Researcher: The target is a bacterial thiamine-binding protein domain-containing protein: MSAVLDFSIFPLDKGVSLSAYVARAIRIVKESGLPYVFSPMSTSVEGEWDEVLALVTRCKDELAKDCDRIHVAIRVDWRDGPGGRLSAKVKSVEEKL

The starting antibody Fv, with its heavy (HC) and light (LC) chains each numbered sequentially, is: VH: EVQLQQSGPELVKPGASVKMSCKASGYTFTKFLMHWVKQKPGQGLEWIGYIDPADGYTKYNEKFKGKATLTSDKSSSTAYMELSSLTSEDSAVYYCARNGPSMYWGQGTLVTVSA VL: DIVMTQSPATLSVTPGDRVSLSCRASQSVSNYLHWYRQKSHESPRLLIKYASQSLSGIPSRFSGSGSGSDFTLSINSVEPEDVGVYYCQNSYSYPYTFGSGTKLEIK

A model of the two together, with the target as the first chain:
């Protein structure tokens, strides 16, 4: 079983300097050890359903230490089957271009 | 094949410093954190901290702040740990470990602090 | 710091026995709990990740269960090669912490 979760997260109370806060979230993604892809608008991760959702919760909790309002957008694709789908999805599209 | 090759055993005197290495191969060095773990003889495991080789960011267990310094070199895919002001309590095997979809450990570096 | 308490400290068994090793966290770690085995003179080896996820190359006799603060590693038919020290590890919050270990022995 695997879930591919794509998310974006940033504070709404910090004005123009958001990259430092996004970097704190990306560090947590790296700490998880889950497969991930960092993109300009979002970050994709793969794991079990509860793992990937808990990861987003950890990112929110980290920012909540010093942020009063946080925006999170989440999209999940879940499938019963083997992992490795992050790279497979990209390869499948590239092969059909 | 992912491999973490650590430097050889060290015999050092109290008050000295030692710097050990962990050379990584078989993966993109900057994509994963490198963790360090202490194990005293006949005892359990104690997390020291990690380094992110991508930008040099470090996080330490508070017990090891001031004792351990983590660095890395992207060009050689090598992580380093320096232990300072050595005492007999620092005598242990020290492991590097890379987290990720699979977990990989180095073979360990034995440090013996002896007068 | 999250304290990981393992029991029993030592477990002496006969090959073929079904055994369970306990790990309790001092606060919830969700499913961010991993099990390792360390054979004499070797590095630790990951057996189970995220409480219950199996790994390629690990015998199916190893299984994990639990969530939150109470976790179990089960070996459904112990083999002589399973001798070693078993550690649970929290990866939910820093510092990462390990239990004190359960030593598995063959009678």

Modeller: All structures and outcomes here are computed predictions, plausible but untested by experiment.

Researcher: What does LC Y32F + S93D + Y96R do?

Modeller: Computed binding goes up, and this variant becomes the running best. LC Ser93 only grazes target Arg58, whereas Asp93 forms salt bridges with target Arg58 and Lys65, despite lying near target Glu62. LC Phe32 stays against target Arg58 and adds Ala54, while LC Arg96, like the tyrosine it replaces, hardly reaches target Glu31. LC Tyr92 gains a hydrogen bond to target Asp61, and the LC Ser91 backbone loses one to target Arg58. The new charge pairing is a plausible cause, though the mutations arrive together.

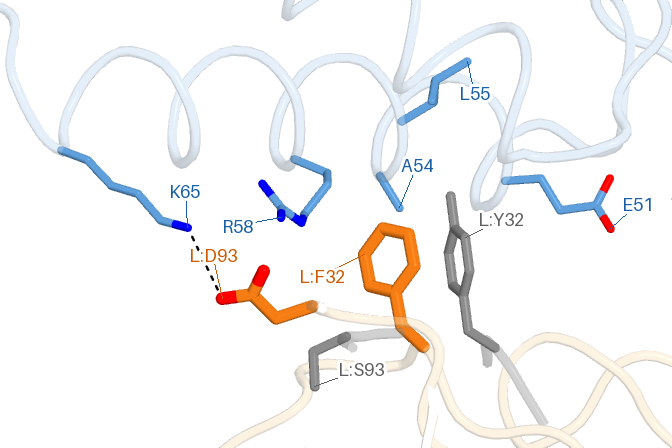
LC Y32F + S93D near target Ala54, Arg58 and Lys65, with old side chains gray, new ones orange and target residues blue. Only one of the repeated predictions is pictured each time, with dashes for its possible hydrogen bonds; the text counts only contacts that most of the models share.

Researcher: Building on that, what about LC F32W + Q53W + Y92W?

Modeller: It is predicted to bind worse, so the running best stands. Each tryptophan gives something up: LC position 32 loses target Ala54, LC position 53 loses target Glu48, and LC position 92 retains only its backbone hydrogen bond to target Arg58. The LC Asp93 salt bridges also disappear. Together, the bulky rings may keep this patch from seating closely.

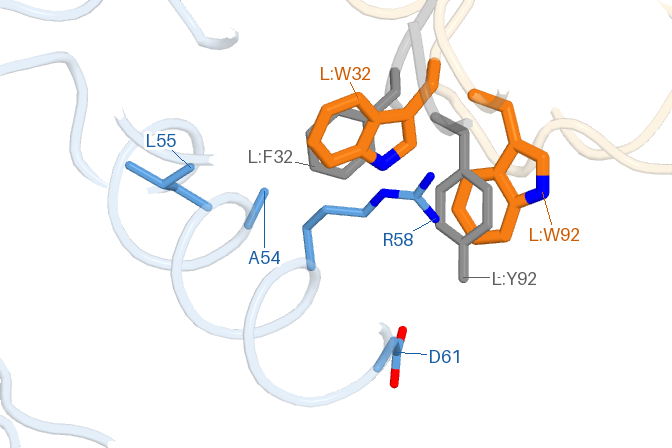
LC F32W + Y92W beside target Ala54, Leu55, Arg58 and Asp61.

Researcher: And HC Y50L + G100K?

Modeller: The modelled interface deteriorates sharply, and neither mutation is kept. In the running best, HC Tyr50 rests against target Glu31 and hydrogen-bonds to it, while HC Gly100 just brushes target Gly33. Leucine cannot make that bond, and lysine needs far more room than glycine. The variant has no reliable predicted placement, however, so these explanations are guesses.

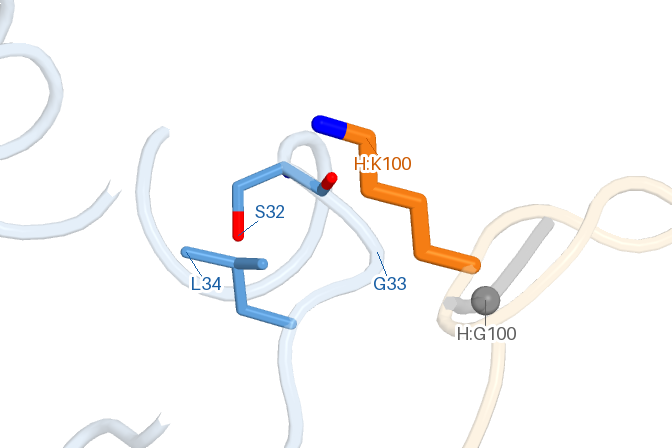
HC G100K near target Ser32, Gly33 and Leu34, with the variant laid onto the earlier design's pose.

Researcher: What happens with HC Y57D?

Modeller: Computed binding drops steeply, so the tyrosine stays. HC Tyr57 lies against target Arg27. Aspartate might seem a natural partner for arginine, but the complex can no longer be placed with confidence. The ring may provide a surface that a short carboxylate cannot replace.

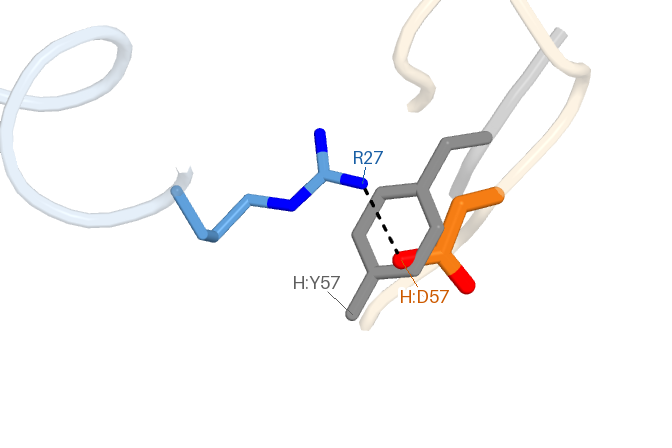
HC Y57D beside target Arg27.

Researcher: How does LC Y50D fare?

Modeller: It is expected to hurt and is dropped. A ring resting on target Glu51 becomes a negative charge next to that glutamate, which suggests repulsion. LC Gln53 also loses target Glu48, and LC Tyr92 loses its packing against target Arg58 and its bond to Asp61. New contacts between HC Lys31 and target Tyr36 apparently do not compensate.

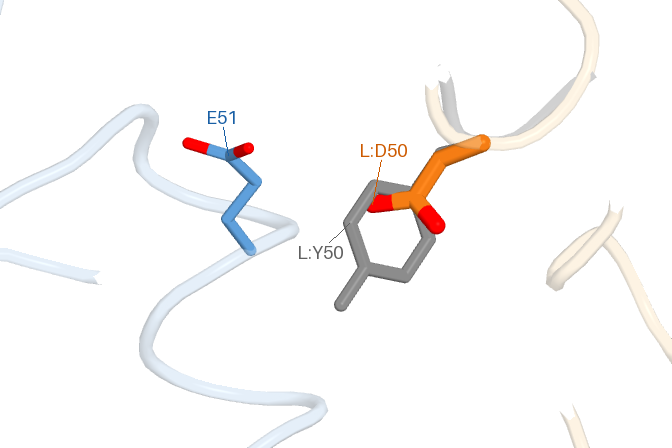
LC Y50D beside target Glu51, with the old binder laid onto the new pose.

Researcher: What about HC D52E + LC Y50F?

Modeller: Computed binding goes down, leaving the running best unchanged. Both positions keep their roles: HC Glu52 still pairs with target Arg27 and Lys30, and LC Phe50 still meets target Glu51. The difference may lie at target Glu31, which loses HC Tyr50 and HC Lys59 as partners. It gains the HC Gly100 backbone and LC Arg96, but that arginine also approaches the like-charged target Arg58.

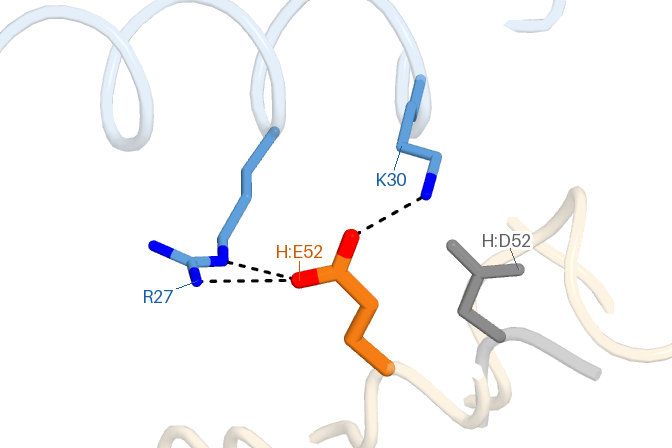
HC D52E with target Arg27 and Lys30.

Researcher: And HC L33D + HC N99G + LC Q53T?

Modeller: This variant is predicted to bind worse and is set aside. HC Leu33 nestles against target Glu31, where aspartate puts like charges together. HC Gly99 lacks the side chain with which asparagine bonds to the target Lys30 backbone, and HC Pro101 comes away from target Pro35. LC Thr53 gives up target Glu48 but gains a hydrogen bond to Glu51. The HC changes look the likelier culprits, though none is isolated.

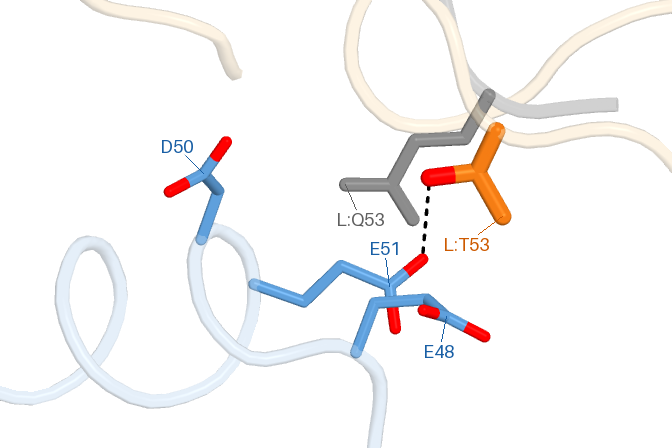
LC Q53T near target Glu48, Asp50 and Glu51.

Researcher: What does HC Y57D + G100F give?

Modeller: A large fall in computed binding, so it is not adopted. HC Asp57 here forms salt bridges with target Arg27 and Lys30, but HC Asp52 and Asp55 both lose theirs to that arginine. HC Phe100 only skims target Glu31 and Ser32. The added acid seems to displace existing partners while sacrificing the tyrosine's packing.

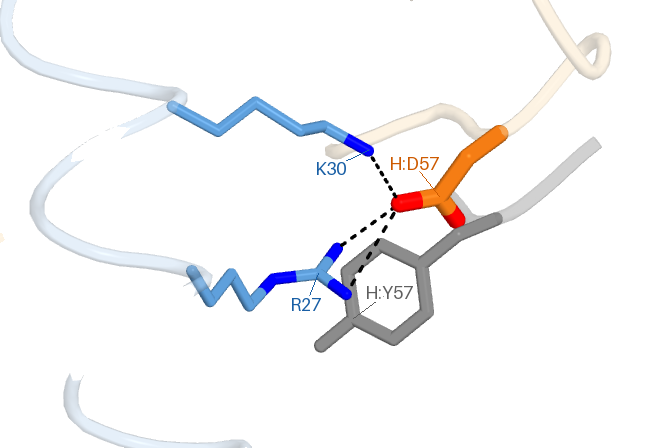
HC Y57D with target Arg27 and Lys30.

Researcher: How about LC Y50F + Y92W + Y94F?

Modeller: Predicted binding is about the same, and the running best stays. LC Phe50 adds a hydrophobic contact with target Leu34, but LC Trp92 and Phe94 lose the tyrosines' hydrogen bonds to target Asp61 and Glu31. Elsewhere, LC Phe32 loses its packing, while the backbones of HC Thr30 and Lys31 gain bonds to target Lys30 and Tyr36. Gains and losses may roughly cancel.

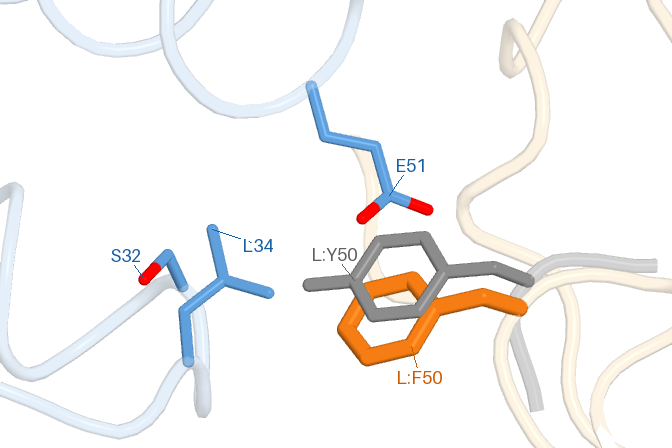
LC Y50F near target Ser32, Leu34 and Glu51, with the old binder laid onto the new pose.

Researcher: What comes of LC Q53T + R96W?

Modeller: The modelled interface improves, and both mutations join the running best. LC Gln53 leans on target Glu48 and Glu51, whereas the shorter threonine hydrogen-bonds to Glu51. LC Trp96, like the arginine, scarcely contacts target Glu31, so its contacts explain little. LC Asp93 also no longer sits close to target Glu62. The new bond and reduced repulsion may both contribute, but neither mutation can be credited alone.

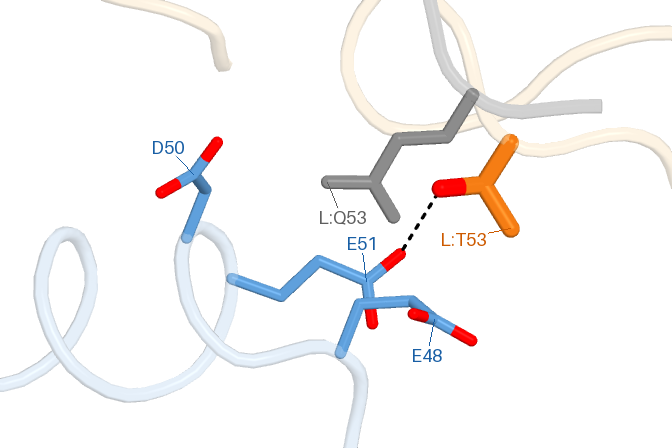
LC Q53T beside target Glu48, Asp50 and Glu51.

Researcher: And LC N31I?

Modeller: It is predicted to bind better and is carried forward. LC Asn31 makes only glancing contact with target Asp50, Glu51 and Ala54, while isoleucine fits against all of them. Its branched hydrocarbon probably covers the alanine and the carbon portions of the acidic residues. Even a charged helix offers nonpolar surface.

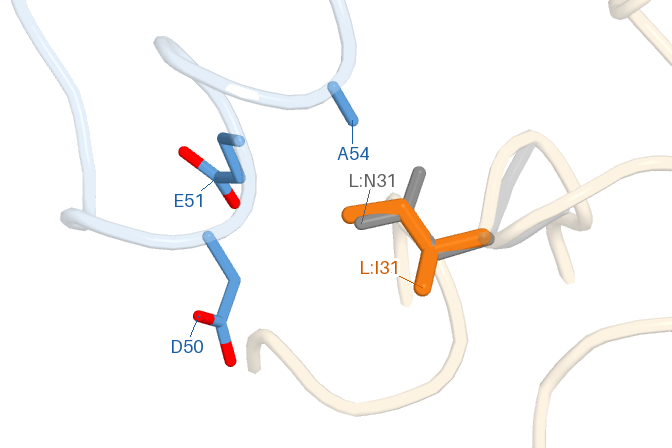
LC N31I beside target Asp50, Glu51 and Ala54.

Researcher: What does LC Y94E do?

Modeller: Computed binding hardly moves, so the tyrosine is retained. LC Tyr94 lies against target Glu31 and hydrogen-bonds to it, and glutamate replaces that with a nearby like charge. One would expect a penalty, and the contacts do not explain its absence.

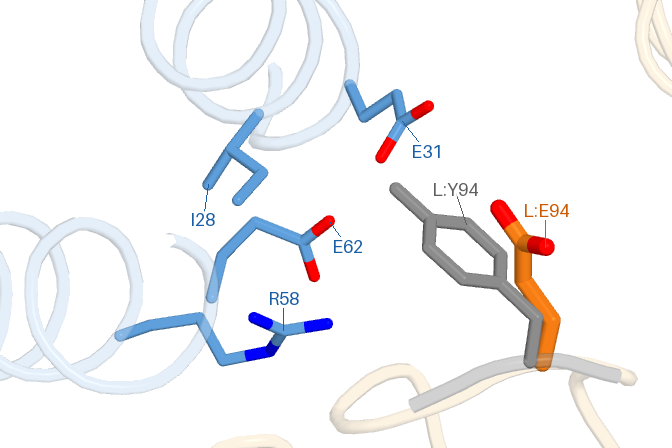
LC Y94E among target Ile28, Glu31, Arg58 and Glu62.

Researcher: What about HC Y50K + HC P101T + LC Y92Q?

Modeller: That combination is expected to hurt badly and is discarded. HC Lys50 trades the tyrosine's hydrogen bond for a salt bridge with target Glu31, and HC Thr101 keeps target Pro35 while adding a backbone bond to Gly33. But LC Gln92 loses the ring's packing on target Arg58 and the bond to Asp61. LC Asp93 also loses target Arg58, and LC Ile31 loses target Asp50. Those LC losses may outweigh the gains, though they do not clearly explain so large a drop.

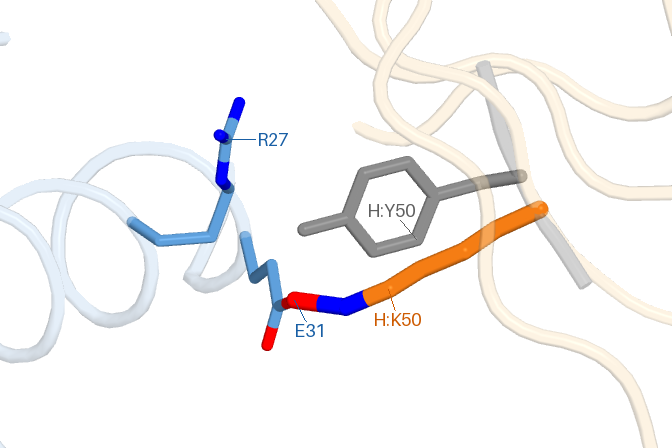
HC Y50K near target Arg27 and Glu31.

Researcher: And LC F32Y + Y92N + D93S?

Modeller: The modelled interface deteriorates, so the running best holds. LC Ser93 cannot form the salt bridges to target Arg58 and Lys65, and LC Asn92 keeps only the backbone bond to that arginine. LC Tyr32 exchanges packing on target Ala54 for a bond to its backbone, and LC Ser91 regains its backbone bond to target Arg58. These seem a poor substitute for the lost charge pairing and aromatic contact.

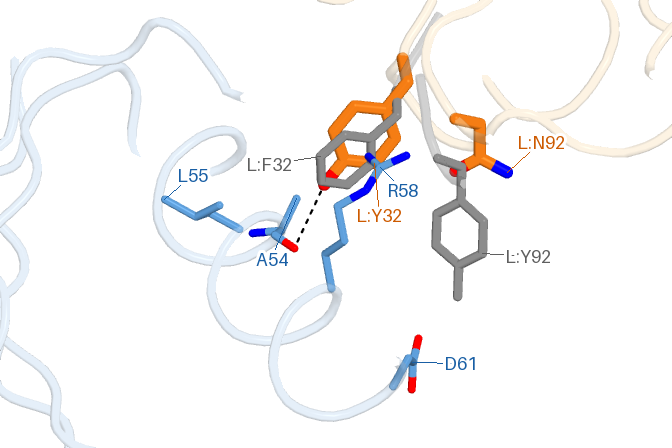
LC F32Y + Y92N beside target Ala54, Leu55, Arg58 and Asp61.

Researcher: How does LC I31T + D93E fare?

Modeller: Computed binding goes down, and neither mutation is kept. The smaller LC Thr31 merely brushes target Ala54, giving up the isoleucine's packing, and LC Tyr50 loses target Leu34. LC Glu93 preserves the charge yet loses the salt bridges to target Arg58 and Lys65, suggesting that side-chain length matters too.

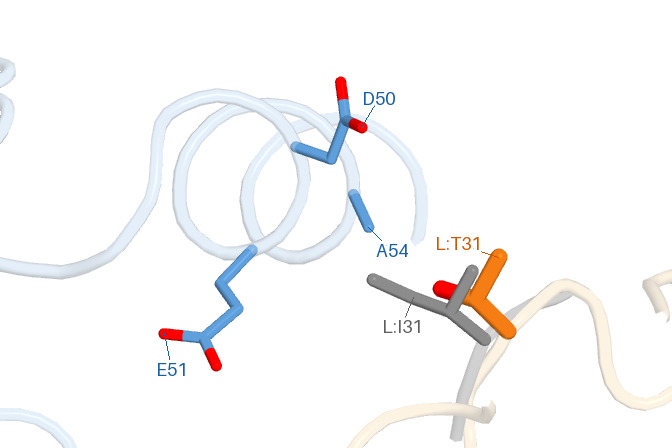
LC I31T near target Asp50, Glu51 and Ala54.

Researcher: Which design is best overall?

Modeller: The one carrying LC N31I + Y32F + Q53T + S93D + Y96W, with the HC unchanged. It is predicted to bind far better than the start, with a confidently modelled interface. Its sequence is: VH: EVQLQQSGPELVKPGASVKMSCKASGYTFTKFLMHWVKQKPGQGLEWIGYIDPADGYTKYNEKFKGKATLTSDKSSSTAYMELSSLTSEDSAVYYCARNGPSMYWGQGTLVTVSA VL: DIVMTQSPATLSVTPGDRVSLSCRASQSVSIFLHWYRQKSHESPRLLIKYASTSLSGIPSRFSGSGSGSDFTLSINSVEPEDVGVYYCQNSYDYPWTFGSGTKLEIK

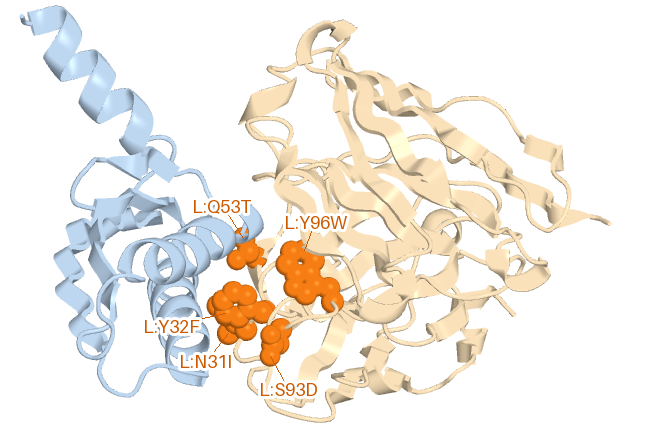
The whole final complex, with the target pale blue, the binder pale orange and side chains that differ from the start as orange spheres.

Researcher: What does this target want from a binder?

Modeller: Around target Arg27, Lys30 and Glu31, the predictions favor the original HC arrangement: Asp52 and Asp55 for salt bridges, Tyr57 and Leu33 for packing, and Tyr50 and Asn99 for hydrogen bonds. HC Pro101 adds contact with target Pro35.

Along the target surface from Asp50 to Lys65, they favor a branched hydrophobic residue at LC position 31, aromatic rings at LC positions 32, 50 and 92, a small hydrogen-bonding residue at LC position 53, and a short acid at LC position 93. Among the kept mutations, only LC N31I shows its predicted benefit in isolation.

They disfavor aspartate in place of HC Tyr57 or LC Tyr50, and tryptophans at LC positions 32, 53 and 92 together. Both variants replacing HC Tyr50 are predicted to bind far worse, and every variant that breaks an LC Asp93 salt bridge loses computed binding, although all of these carry several mutations. LC position 94 appears more tolerant. Added charge seems most useful where it finds a partner without displacing existing salt bridges or aromatic packing.